Designing a nanobody against a bacterial glutaredoxin family protein

Target sequence: MPTKGEEKTTKKRRERKKAKKKQPRVLIFTTPTCPWCRRAKRYFREKGIRFKEIDVTKDPRAAKDLVRWTGQMGVPVIRIGNHFIVGFDKAKIDKLLDIKN

Starting nanobody sequence: ELQLVESGGGLVQAGGSLTVSCAASGFTISSNSMGWSRQAPGKERELVAGILFGRIIYYADTVKGRFTISRDNAKNTLYLQMNSLKPEDTAMYYCARVPDLYSPDDYFREYWGQGTQVTVSG

This is the structural model for those sequences.
Amino acid sequence: MPTKGEEKTTKKRRERKKAKKKQPRVLIFTTPTCPWCRRAKRYFREKGIRFKEIDVTKDPRAAKDLVRWTGQMGVPVIRIGNHFIVGFDKAKIDKLLDIKN
Amino acid sequence: ELQLVESGGGLVQAGGSLTVSCAASGFTISSNSMGWSRQAPGKERELVAGILFGRIIYYADTVKGRFTISRDNAKNTLYLQMNSLKPEDTAMYYCARVPDLYSPDDYFREYWGQGTQVTVSG
């Protein structure tokens, strides 16, 4: 069995190389007038994160689902895989997407 | 300067009806997403009704068909008409607001008033 030190170092290098190709699905729920939504999209573009934007003012089903999923009415809501993040929480986003700064 | 003042709560028998009101000042309710949240002791806060982005009506499944949200823009007042009340509807009811436009530095959070107590006895 490999030692924890050797396994940890080797696994960390492999995961960094693979992270560029295996991004979780990212959705951002927005409105047109939401400055924090614009800031979140800019951050994703700067970090090379692919995402789909859903304008909740034009999609009543998405607006209702967002409330059902998060218990609140505001945007942005960022879905990463099966995790919902309310607001532009950079620390949580970085953790879930393995973004290094 | 922003204020939300809930009123109209009280004690009502199961099966009864009650309307709660939310008078808003410092902003225009028609330019905001507005709703009603409730919280009973020991339970998580639940958004039970909302007028989202000026036109999309939301109801939680627990109140659908029994509660009606409405607003009077001239009075800058939000309403929740509650019919067929059950003991499970007992909670503090809060008017909830999320601005449609906010600054980059704002917390992304709902804003609530002090609440109005609704108590439904069997």
């Amino acid at each position: 069995m490999p030692t924890k030190g050797e396994e940890k170092t080797t696994k960390k290098r492999r995961e960094r190389k693979k992270a560029k190709k295996k991004q979780p699905r990212v959705l951002i729920f927005t409105t047109p007038t939401c400055p924090w939504c614009r800031r979140a999209k800019r951050y994703f573009r700067e970090k090379g994160i692919r995402f789909k934007e859903i304008d909740v003012t034009k999609d009543p089903r998405a607006a209702k689902d967002l409330v059902r999923w998060t218990g609140q009415m505001g945007v942005p809501v960022i879905r990463i895989g099966n995790h919902f993040i309310v607001g532009f929480d950079k620390a949580k986003i970085d953790k879930l997407l393995d973004i290094k700064n | 300067e922003l204020q939300l003042v809930e009123s109209g709560g009280g004690l009502v028998q199961a099966g009864g009806s009650l309307t709660v009101s939310c008078a808003a000042s410092g902003f225009t309710i028609s330019s905001n997403s507005m709703g009603w949240s409730r919280q009973a002791p020991g339970k998580e806060r639940e958004l039970v009704a909302g007028i989202l982005f000026g036109r999309i009506i939301y109801y939680a499944d627990t109140v659908k068909g029994r509660f009606t949200i409405s607003r009077d823009n001239a009075k800058n007042t939000l309403y929740l008409q509650m019919n067929s009340l059950k003991p499970e509807d007992t909670a503090m009811y809060y008017c909830a607001r999320v601005p449609d436009l906010y600054s980059p530095d704002d917390y992304f959070r709902e804003y609530w008033g002090q609440g109005t107590q609704v108590t439904v006895s069997g």

Numbering is sequential along each chain. The nanobody's CDR2 loop starts against the target helix around Pro60 to Val67, CDR3 reaches target Pro35, Trp36, Val86 and Gly87, and several binder residues surround target Met73. All structures and outcomes here are computed predictions, untested by experiment. Each variant mutates the parent, the best nanobody so far.

Q: Arg55 hydrogen bonds to the backbone of target Thr57, Ala96 grazes target Met73, and Asp105 has no stable contact. What follows from arginine 55 to leucine, alanine 96 to tryptophan and aspartate 105 to leucine?

A: Computed binding goes down, and the parent stays. No reliable binding geometry emerges, so the cause is uncertain, although leucine's side chain cannot supply arginine's hydrogen bond.

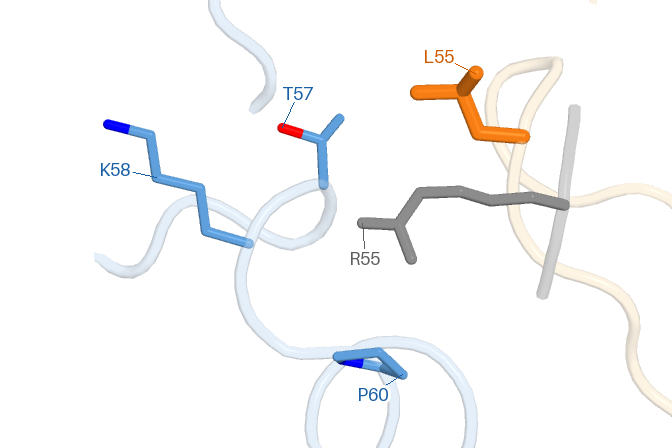
Arginine 55 to leucine near target Thr57, Lys58 and Pro60, with the old side chain gray, the new orange and target residues blue. Here and below, any dashes link polar atoms that lie close in one sampled model; the text counts only contacts that most of the models share.

Q: What about phenylalanine 53 to tryptophan, isoleucine 56 to leucine and aspartate 106 to asparagine? Phe53 rests on target Thr31, Val56 and Ala63, Ile56 on target Pro60, Ala63 and Lys64, and Asp106 has no regular partner.

A: The variant is computed to be strongly unfavorable and is dropped. It cannot be placed confidently on the target; the altered CDR2 shapes may fit poorly.

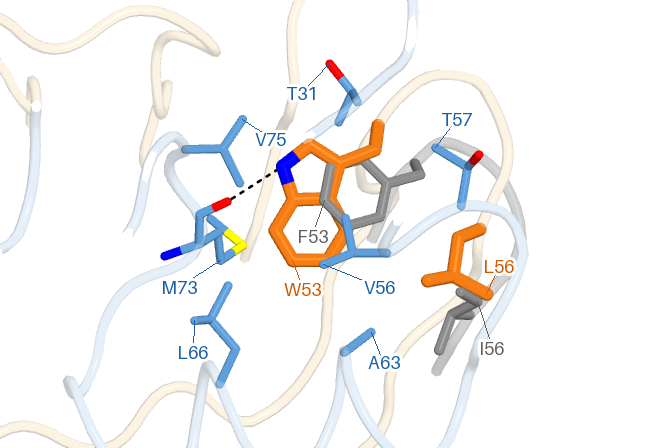
Phenylalanine 53 to tryptophan and isoleucine 56 to leucine, near target Thr31, Val56 and Ala63.

Q: Glu110 only brushes target Met73, and Asp106 holds no contact. How does glutamate 110 to tyrosine fare with aspartate 106 to serine?

A: Computed binding goes up, making this the parent. Tyr110 lies against target Gln72 and Met73, while Ser106 finds no partner. An aromatic ring probably suits methionine better than a carboxylate does, though neither mutation is tested alone.

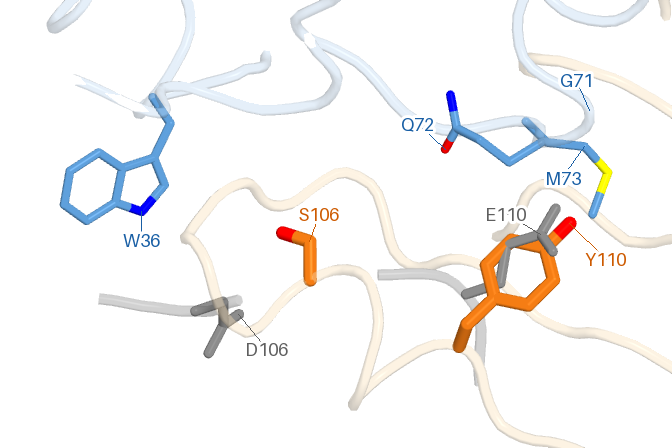
Glutamate 110 to tyrosine and aspartate 106 to serine, with target Trp36, Gln72 and Met73.

Q: Tyr58 contacts target Lys64 and Val67, and Tyr102 target Trp36 and Pro76. What do tyrosine 58 to phenylalanine and tyrosine 102 to isoleucine do?

A: They lower computed binding and are discarded. Phe58 keeps both contacts, and Ile102 meets target Gly74, Val75 and Gly87, bonding backbone to backbone with Val75. However, binder Leu52 and Phe53 lose their helix contacts, which may outweigh the gains.

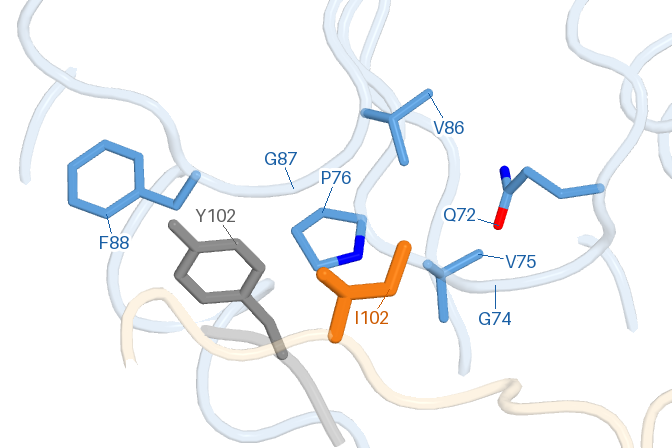
Tyrosine 102 to isoleucine, beside target Gly74, Val75 and Gly87.

Q: Leu52 touches target Ala63, Val67 and Met73. What if leucine 52 to tyrosine joins tyrosine 58 to phenylalanine, tyrosine 102 to arginine and tyrosine 110 to phenylalanine, changing the rings on target Val67, Trp36 and Gln72, respectively?

A: Computed binding falls, so the parent stands. Tyr52 bonds to the backbone of target Met73 and Arg102 pairs backbones with target Phe88, but the nanobody shifts, Phe58 loses target Lys64 and Phe110 disengages. Crowding at 52 or the missing hydroxyls could be responsible.

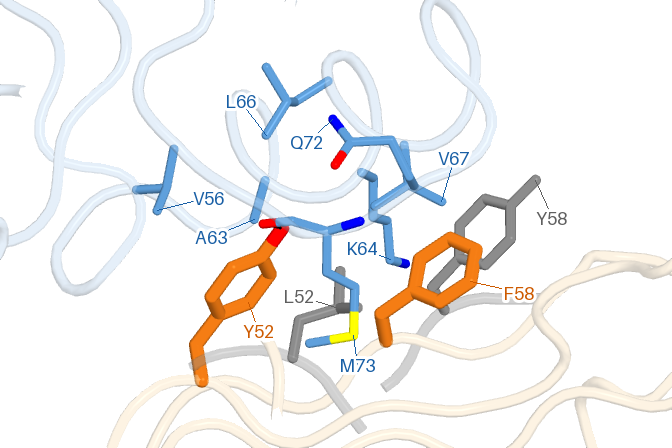
Leucine 52 to tyrosine and tyrosine 58 to phenylalanine, near target Ala63, Val67 and Met73.

Q: Ser33 sits on target Met73, Leu101 skims target Trp36, Tyr102 contacts target Trp36 and Pro76, and Tyr107 lacks a partner. What comes of serine 33 to threonine, leucine 101 to glycine, tyrosine 102 to serine and tyrosine 107 to glycine?

A: The set is computed to be favorable and becomes the parent. Thr33 stays on target Met73, Ser102 makes only light contact, and Gly101 forms a backbone hydrogen bond with target Val75. Shedding bulk may let the CDR3 main chain approach more closely.

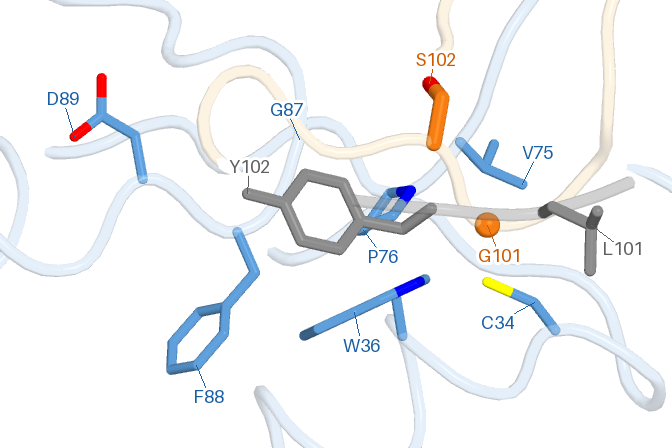
Tyrosine 102 to serine and leucine 101 to glycine, near target Trp36, Val75 and Phe88.

Q: Consider threonine 33 to alanine, isoleucine 56 to valine, aspartate 100 to proline and tyrosine 110 to alanine. Binder Thr33 touches target Met73, and Ile56 the helix. Asp100 hydrogen bonds to target Thr31 and Thr33, and Tyr110 to the backbone of target Met73. What happens?

A: Computed binding drops sharply, and the parent is retained. Ala33 and Val56 preserve their contacts, but Pro100 and Ala110 lose those hydrogen bonds, a plausible source of the damage.

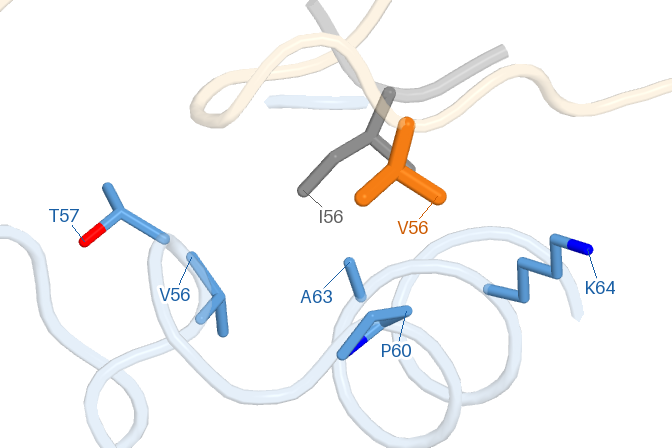
Isoleucine 56 to valine, against target Pro60, Ala63 and Lys64.

Q: Binder Thr33 rests on target Met73, while Ser102 brushes target Trp36, Val75, Gly87 and Phe88. What is the effect of threonine 33 to serine and serine 102 to glycine?

A: Computed binding is essentially unchanged, and the parent stays. Both new residues touch lightly, and Ser103 loses its packing against target Trp36. Neither the methyl at 33 nor the side chain at 102 seems essential here.

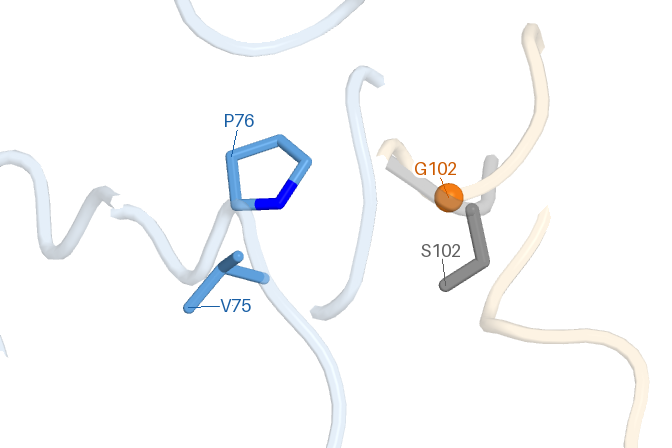
Serine 102 to glycine, near target Val75 and Pro76.

Q: Gly101 bonds to target Val75 and Tyr110 to target Met73; Ser102 touches lightly and Asp105 has no lasting contact. How do glycine 101 to leucine, serine 102 to tyrosine, aspartate 105 to proline and tyrosine 110 to glutamate fare?

A: They are computed to be unfavorable and are left behind. Tyr102 reaches target Pro35 and Pro105 grazes target Val86, apparently too little to replace the two lost hydrogen bonds.

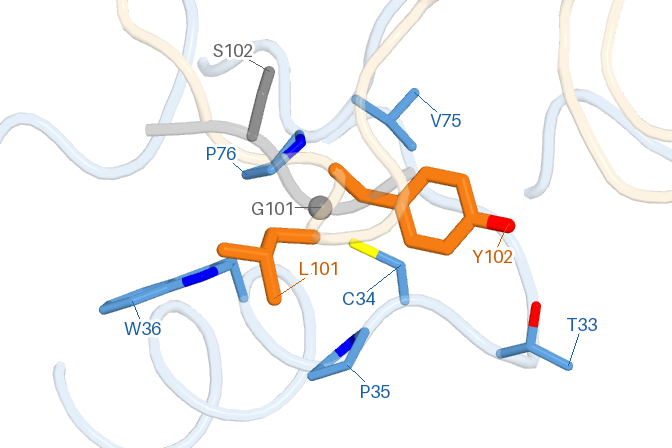
Serine 102 to tyrosine and glycine 101 to leucine, near target Pro35, Trp36 and Val75.

Q: Leu52 lies among target Ala63, Val67 and Met73, and Pro104 against target Asp89. What about leucine 52 to isoleucine with proline 104 to arginine?

A: Computed binding declines, and neither is kept. Ile52 loses target Val67, Tyr58 loses target Lys64, and Arg104 only skims the surface. Branching nearer the backbone at 52 may fit the helix less well.

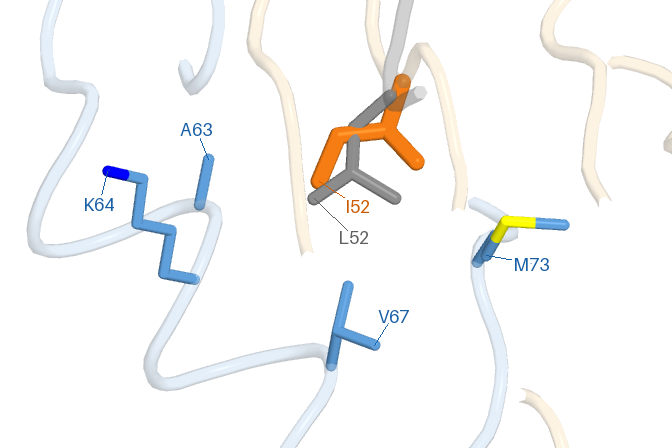
Leucine 52 to isoleucine, among target Ala63, Val67 and Met73.

Q: Binder Thr33 contacts target Met73 and Ser103 target Trp36, while Ser102 and Asp105 touch little or nothing. What results from threonine 33 to methionine, serine 102 to tyrosine, serine 103 to tryptophan and aspartate 105 to tyrosine?

A: The parent stays, as computed binding goes down. Yet Tyr102 meets target Cys34 and Pro35, and Trp103 covers target Gln72, Gly74, Val75 and Val86, adding hydrogen bonds. These contacts do not explain the decline.

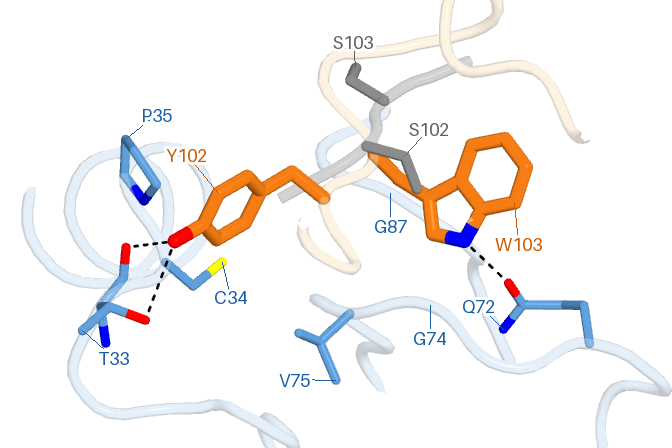
Serine 103 to tryptophan and serine 102 to tyrosine, with target Pro35, Gln72 and Val75.

Q: Pro99 has no consistent partner, Gly101 bonds to target Val75, and Ser103 leans on target Trp36. Which way does computed binding move with proline 99 to glycine, glycine 101 to aspartate and serine 103 to glycine?

A: It goes up, and this becomes the parent. The new residues hardly touch the target, but Asp100 gains target Pro35, the Asp105 backbone bonds to target Trp36, and Arg55 bonds to target Thr57 again. A rearranged CDR3 may position neighboring residues better.

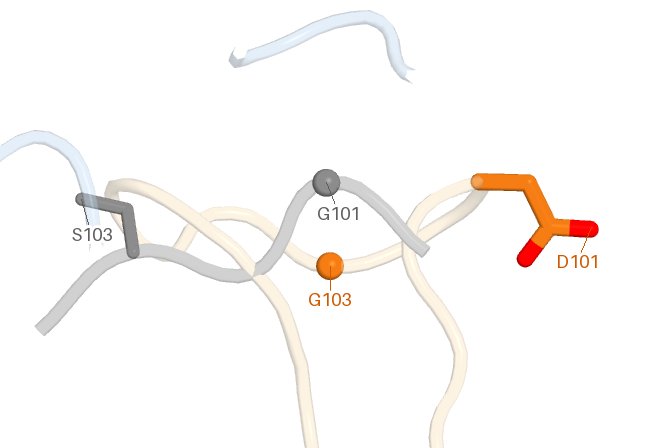
Glycine 101 to aspartate and serine 103 to glycine, with the old binder overlaid on the new pose.

Q: Met34 grazes target Met73, Phe53 covers target Thr31, Val56 and Thr57, and Pro104 brushes target Trp36. What follows methionine 34 to tyrosine, phenylalanine 53 to asparagine and proline 104 to threonine?

A: Computed binding falls steeply, leaving the parent in place. Asn53 hydrogen bonds to target Thr33, but the nanobody moves and Ile56 loses its helix contacts. The phenyl ring may anchor CDR2 in a way a small amide cannot.

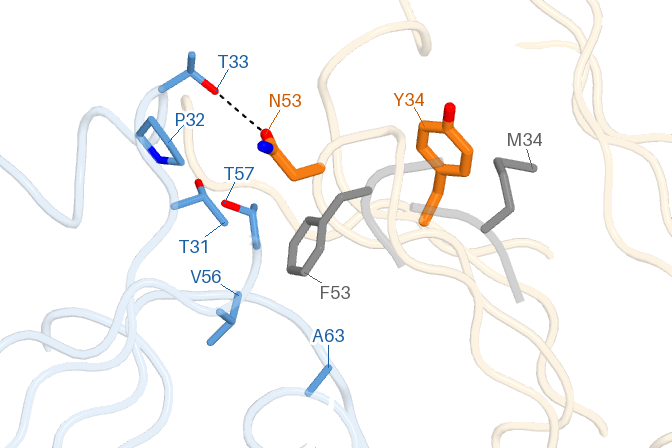
Phenylalanine 53 to asparagine and methionine 34 to tyrosine, with target Thr31, Thr33 and Val56.

Q: Phe108 lies across target Gln72, Gly74, Val75 and Val86, and Tyr110 holds target Gln72 and Met73. How do phenylalanine 108 to leucine and tyrosine 110 to methionine compare?

A: The pair is computed to be highly unfavorable and is dropped. Leu108 loses target Gln72, Met110 merely grazes target Met73, and backbone bonds to target Trp36 and Phe88 disappear. The rings probably brace CDR3 better than aliphatic chains do.

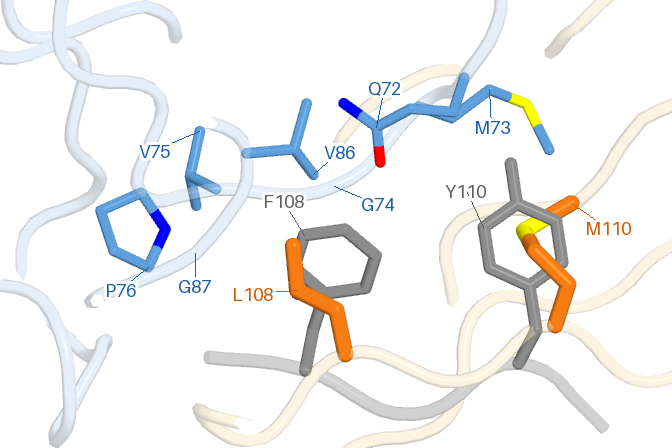
Phenylalanine 108 to leucine and tyrosine 110 to methionine, near target Gln72, Met73 and Val86.

Q: Ile57 skims target Lys64 and Pro104 target Trp36, while Ser106 bonds to the backbone of target Phe88 through both hydroxyl and main chain. What about isoleucine 57 to leucine, proline 104 to leucine and serine 106 to isoleucine?

A: Computed binding decreases, so the parent continues. Both leucines remain peripheral, and Ile106 keeps only the main-chain bond, suggesting that serine's hydroxyl matters.

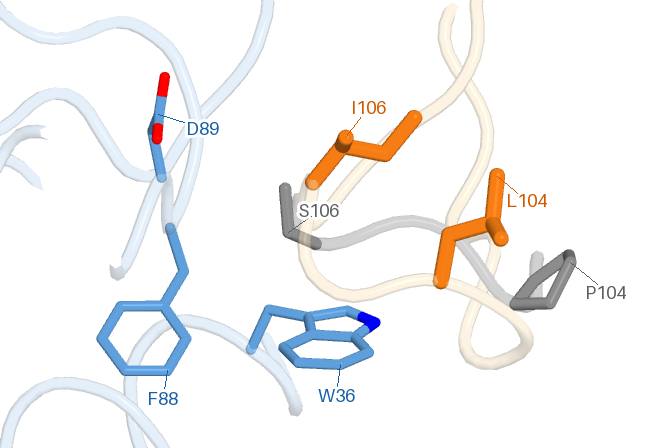
Serine 106 to isoleucine and proline 104 to leucine, near target Trp36, Phe88 and Asp89.

Q: Phe53 contacts target Thr31, Val56 and Thr57, Tyr58 the helix, and Tyr110 target Gln72 and Met73; Gly107 touches lightly. What comes of phenylalanine 53 to tryptophan, tyrosine 58 to isoleucine, glycine 107 to tyrosine and tyrosine 110 to isoleucine?

A: This variant is computed to be unfavorable and is set aside. Trp53 adds target Ala63, Ile58 keeps the helix and Tyr107 meets target Gly87. However, Ile110 disengages and CDR3 loses bonds to target Trp36 and Phe88, likely the greater cost.

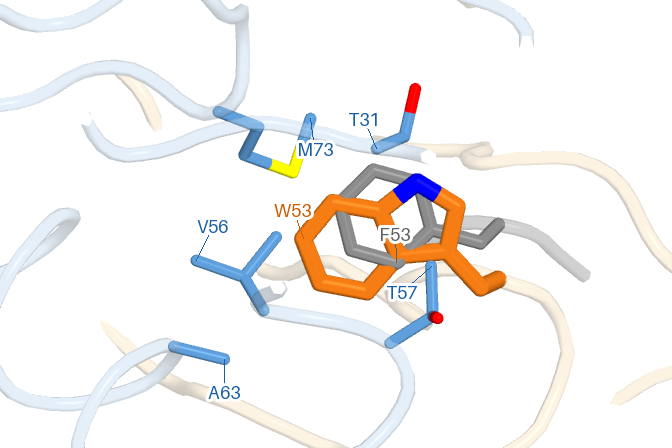
Phenylalanine 53 to tryptophan, against target Thr31, Val56, Thr57 and Ala63.

Q: Asp100 rests on target Pro35, Ser106 bonds to target Phe88, and Phe108 spans target Gln72, Gly74, Val75 and Val86. What do aspartate 100 to glycine, serine 106 to glycine and phenylalanine 108 to leucine do?

A: They reduce computed binding and are not adopted. Gly100 loses target Pro35, Gly106 retains only its backbone bond, and Leu108 trades target Gln72 for Gly87. Trimming side chains that already engage the target probably loosens the loop.

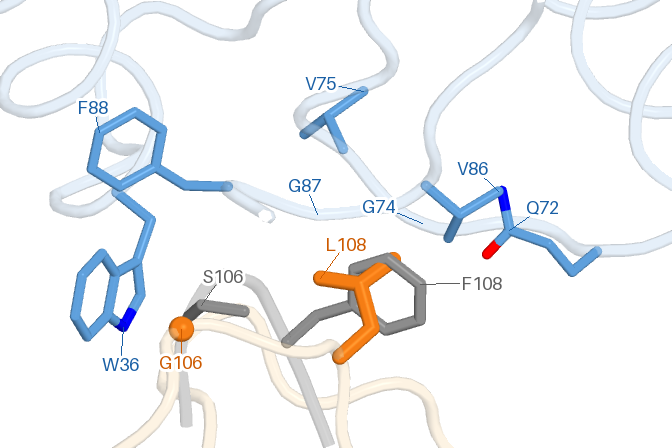
Phenylalanine 108 to leucine and serine 106 to glycine, near target Gln72, Val86 and Phe88.

Q: Binder Ser31 has no stable contact, Pro104 brushes target Trp36, and the Asp105 backbone bonds to that tryptophan. What happens with serine 31 to threonine, proline 104 to arginine and aspartate 105 to asparagine?

A: Computed binding rises, and all three are kept. Asn105 preserves the bond, while binder Thr31 and Arg104 have no steady partners. The Ser102 backbone gains a bond to target Arg39, and Tyr110 loses packing against target Met73. The benefit may be indirect, through loop shape.

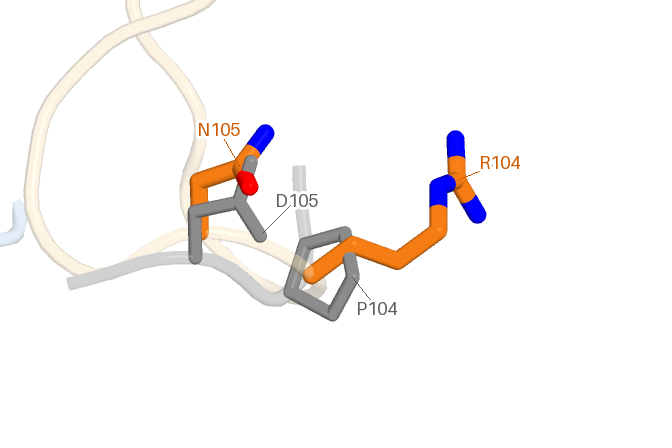
Aspartate 105 to asparagine and proline 104 to arginine, in close-up.

This variant is the best overall, with computed binding far above the start: ELQLVESGGGLVQAGGSLTVSCAASGFTISTNTMGWSRQAPGKERELVAGILFGRIIYYADTVKGRFTISRDNAKNTLYLQMNSLKPEDTAMYYCARVGDDSGRNSGFRYYWGQGTQVTVSG

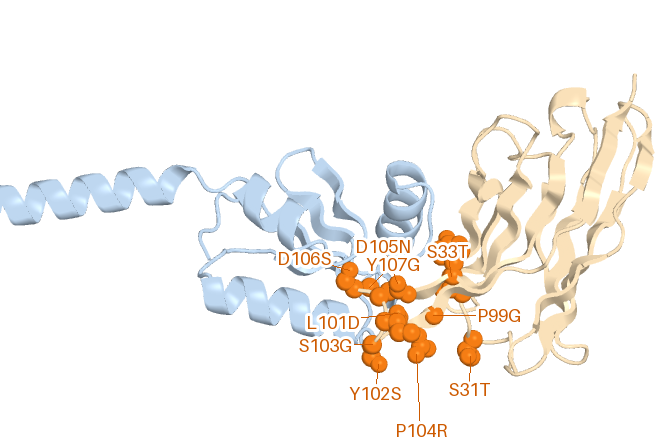
The final complex, with the target pale blue, the binder pale orange and side chains that differ from the start as orange spheres.

The predictions favor a largely nonpolar surround for target Met73, supplied by binder Thr33, Leu47, Leu52 and Val98. In CDR2 they favor Phe53 against target Thr31, Val56 and Thr57, Arg55 bonding to the target backbone, and the hydrophobic surfaces of Leu52, Ile56 and Tyr58 along the helix.

In CDR3 they favor aromatic Phe108 and Tyr110 around target Gln72, with tyrosine bonding to the backbone of target Met73. Small polar side chains suit Asp100 and Ser106, which bond to target Thr33 and Phe88, respectively. Glycines at 99, 103 and 107 may help the loop's backbone reach target Trp36 and Arg39.

Because the mutations come in groups, these preferences are inferences. The predictions argue against replacing the rings at 53, 108 and 110, reshaping Leu52, removing the polar groups at 100 and 106, or loading the middle of CDR3 with large aromatics simply to add contact.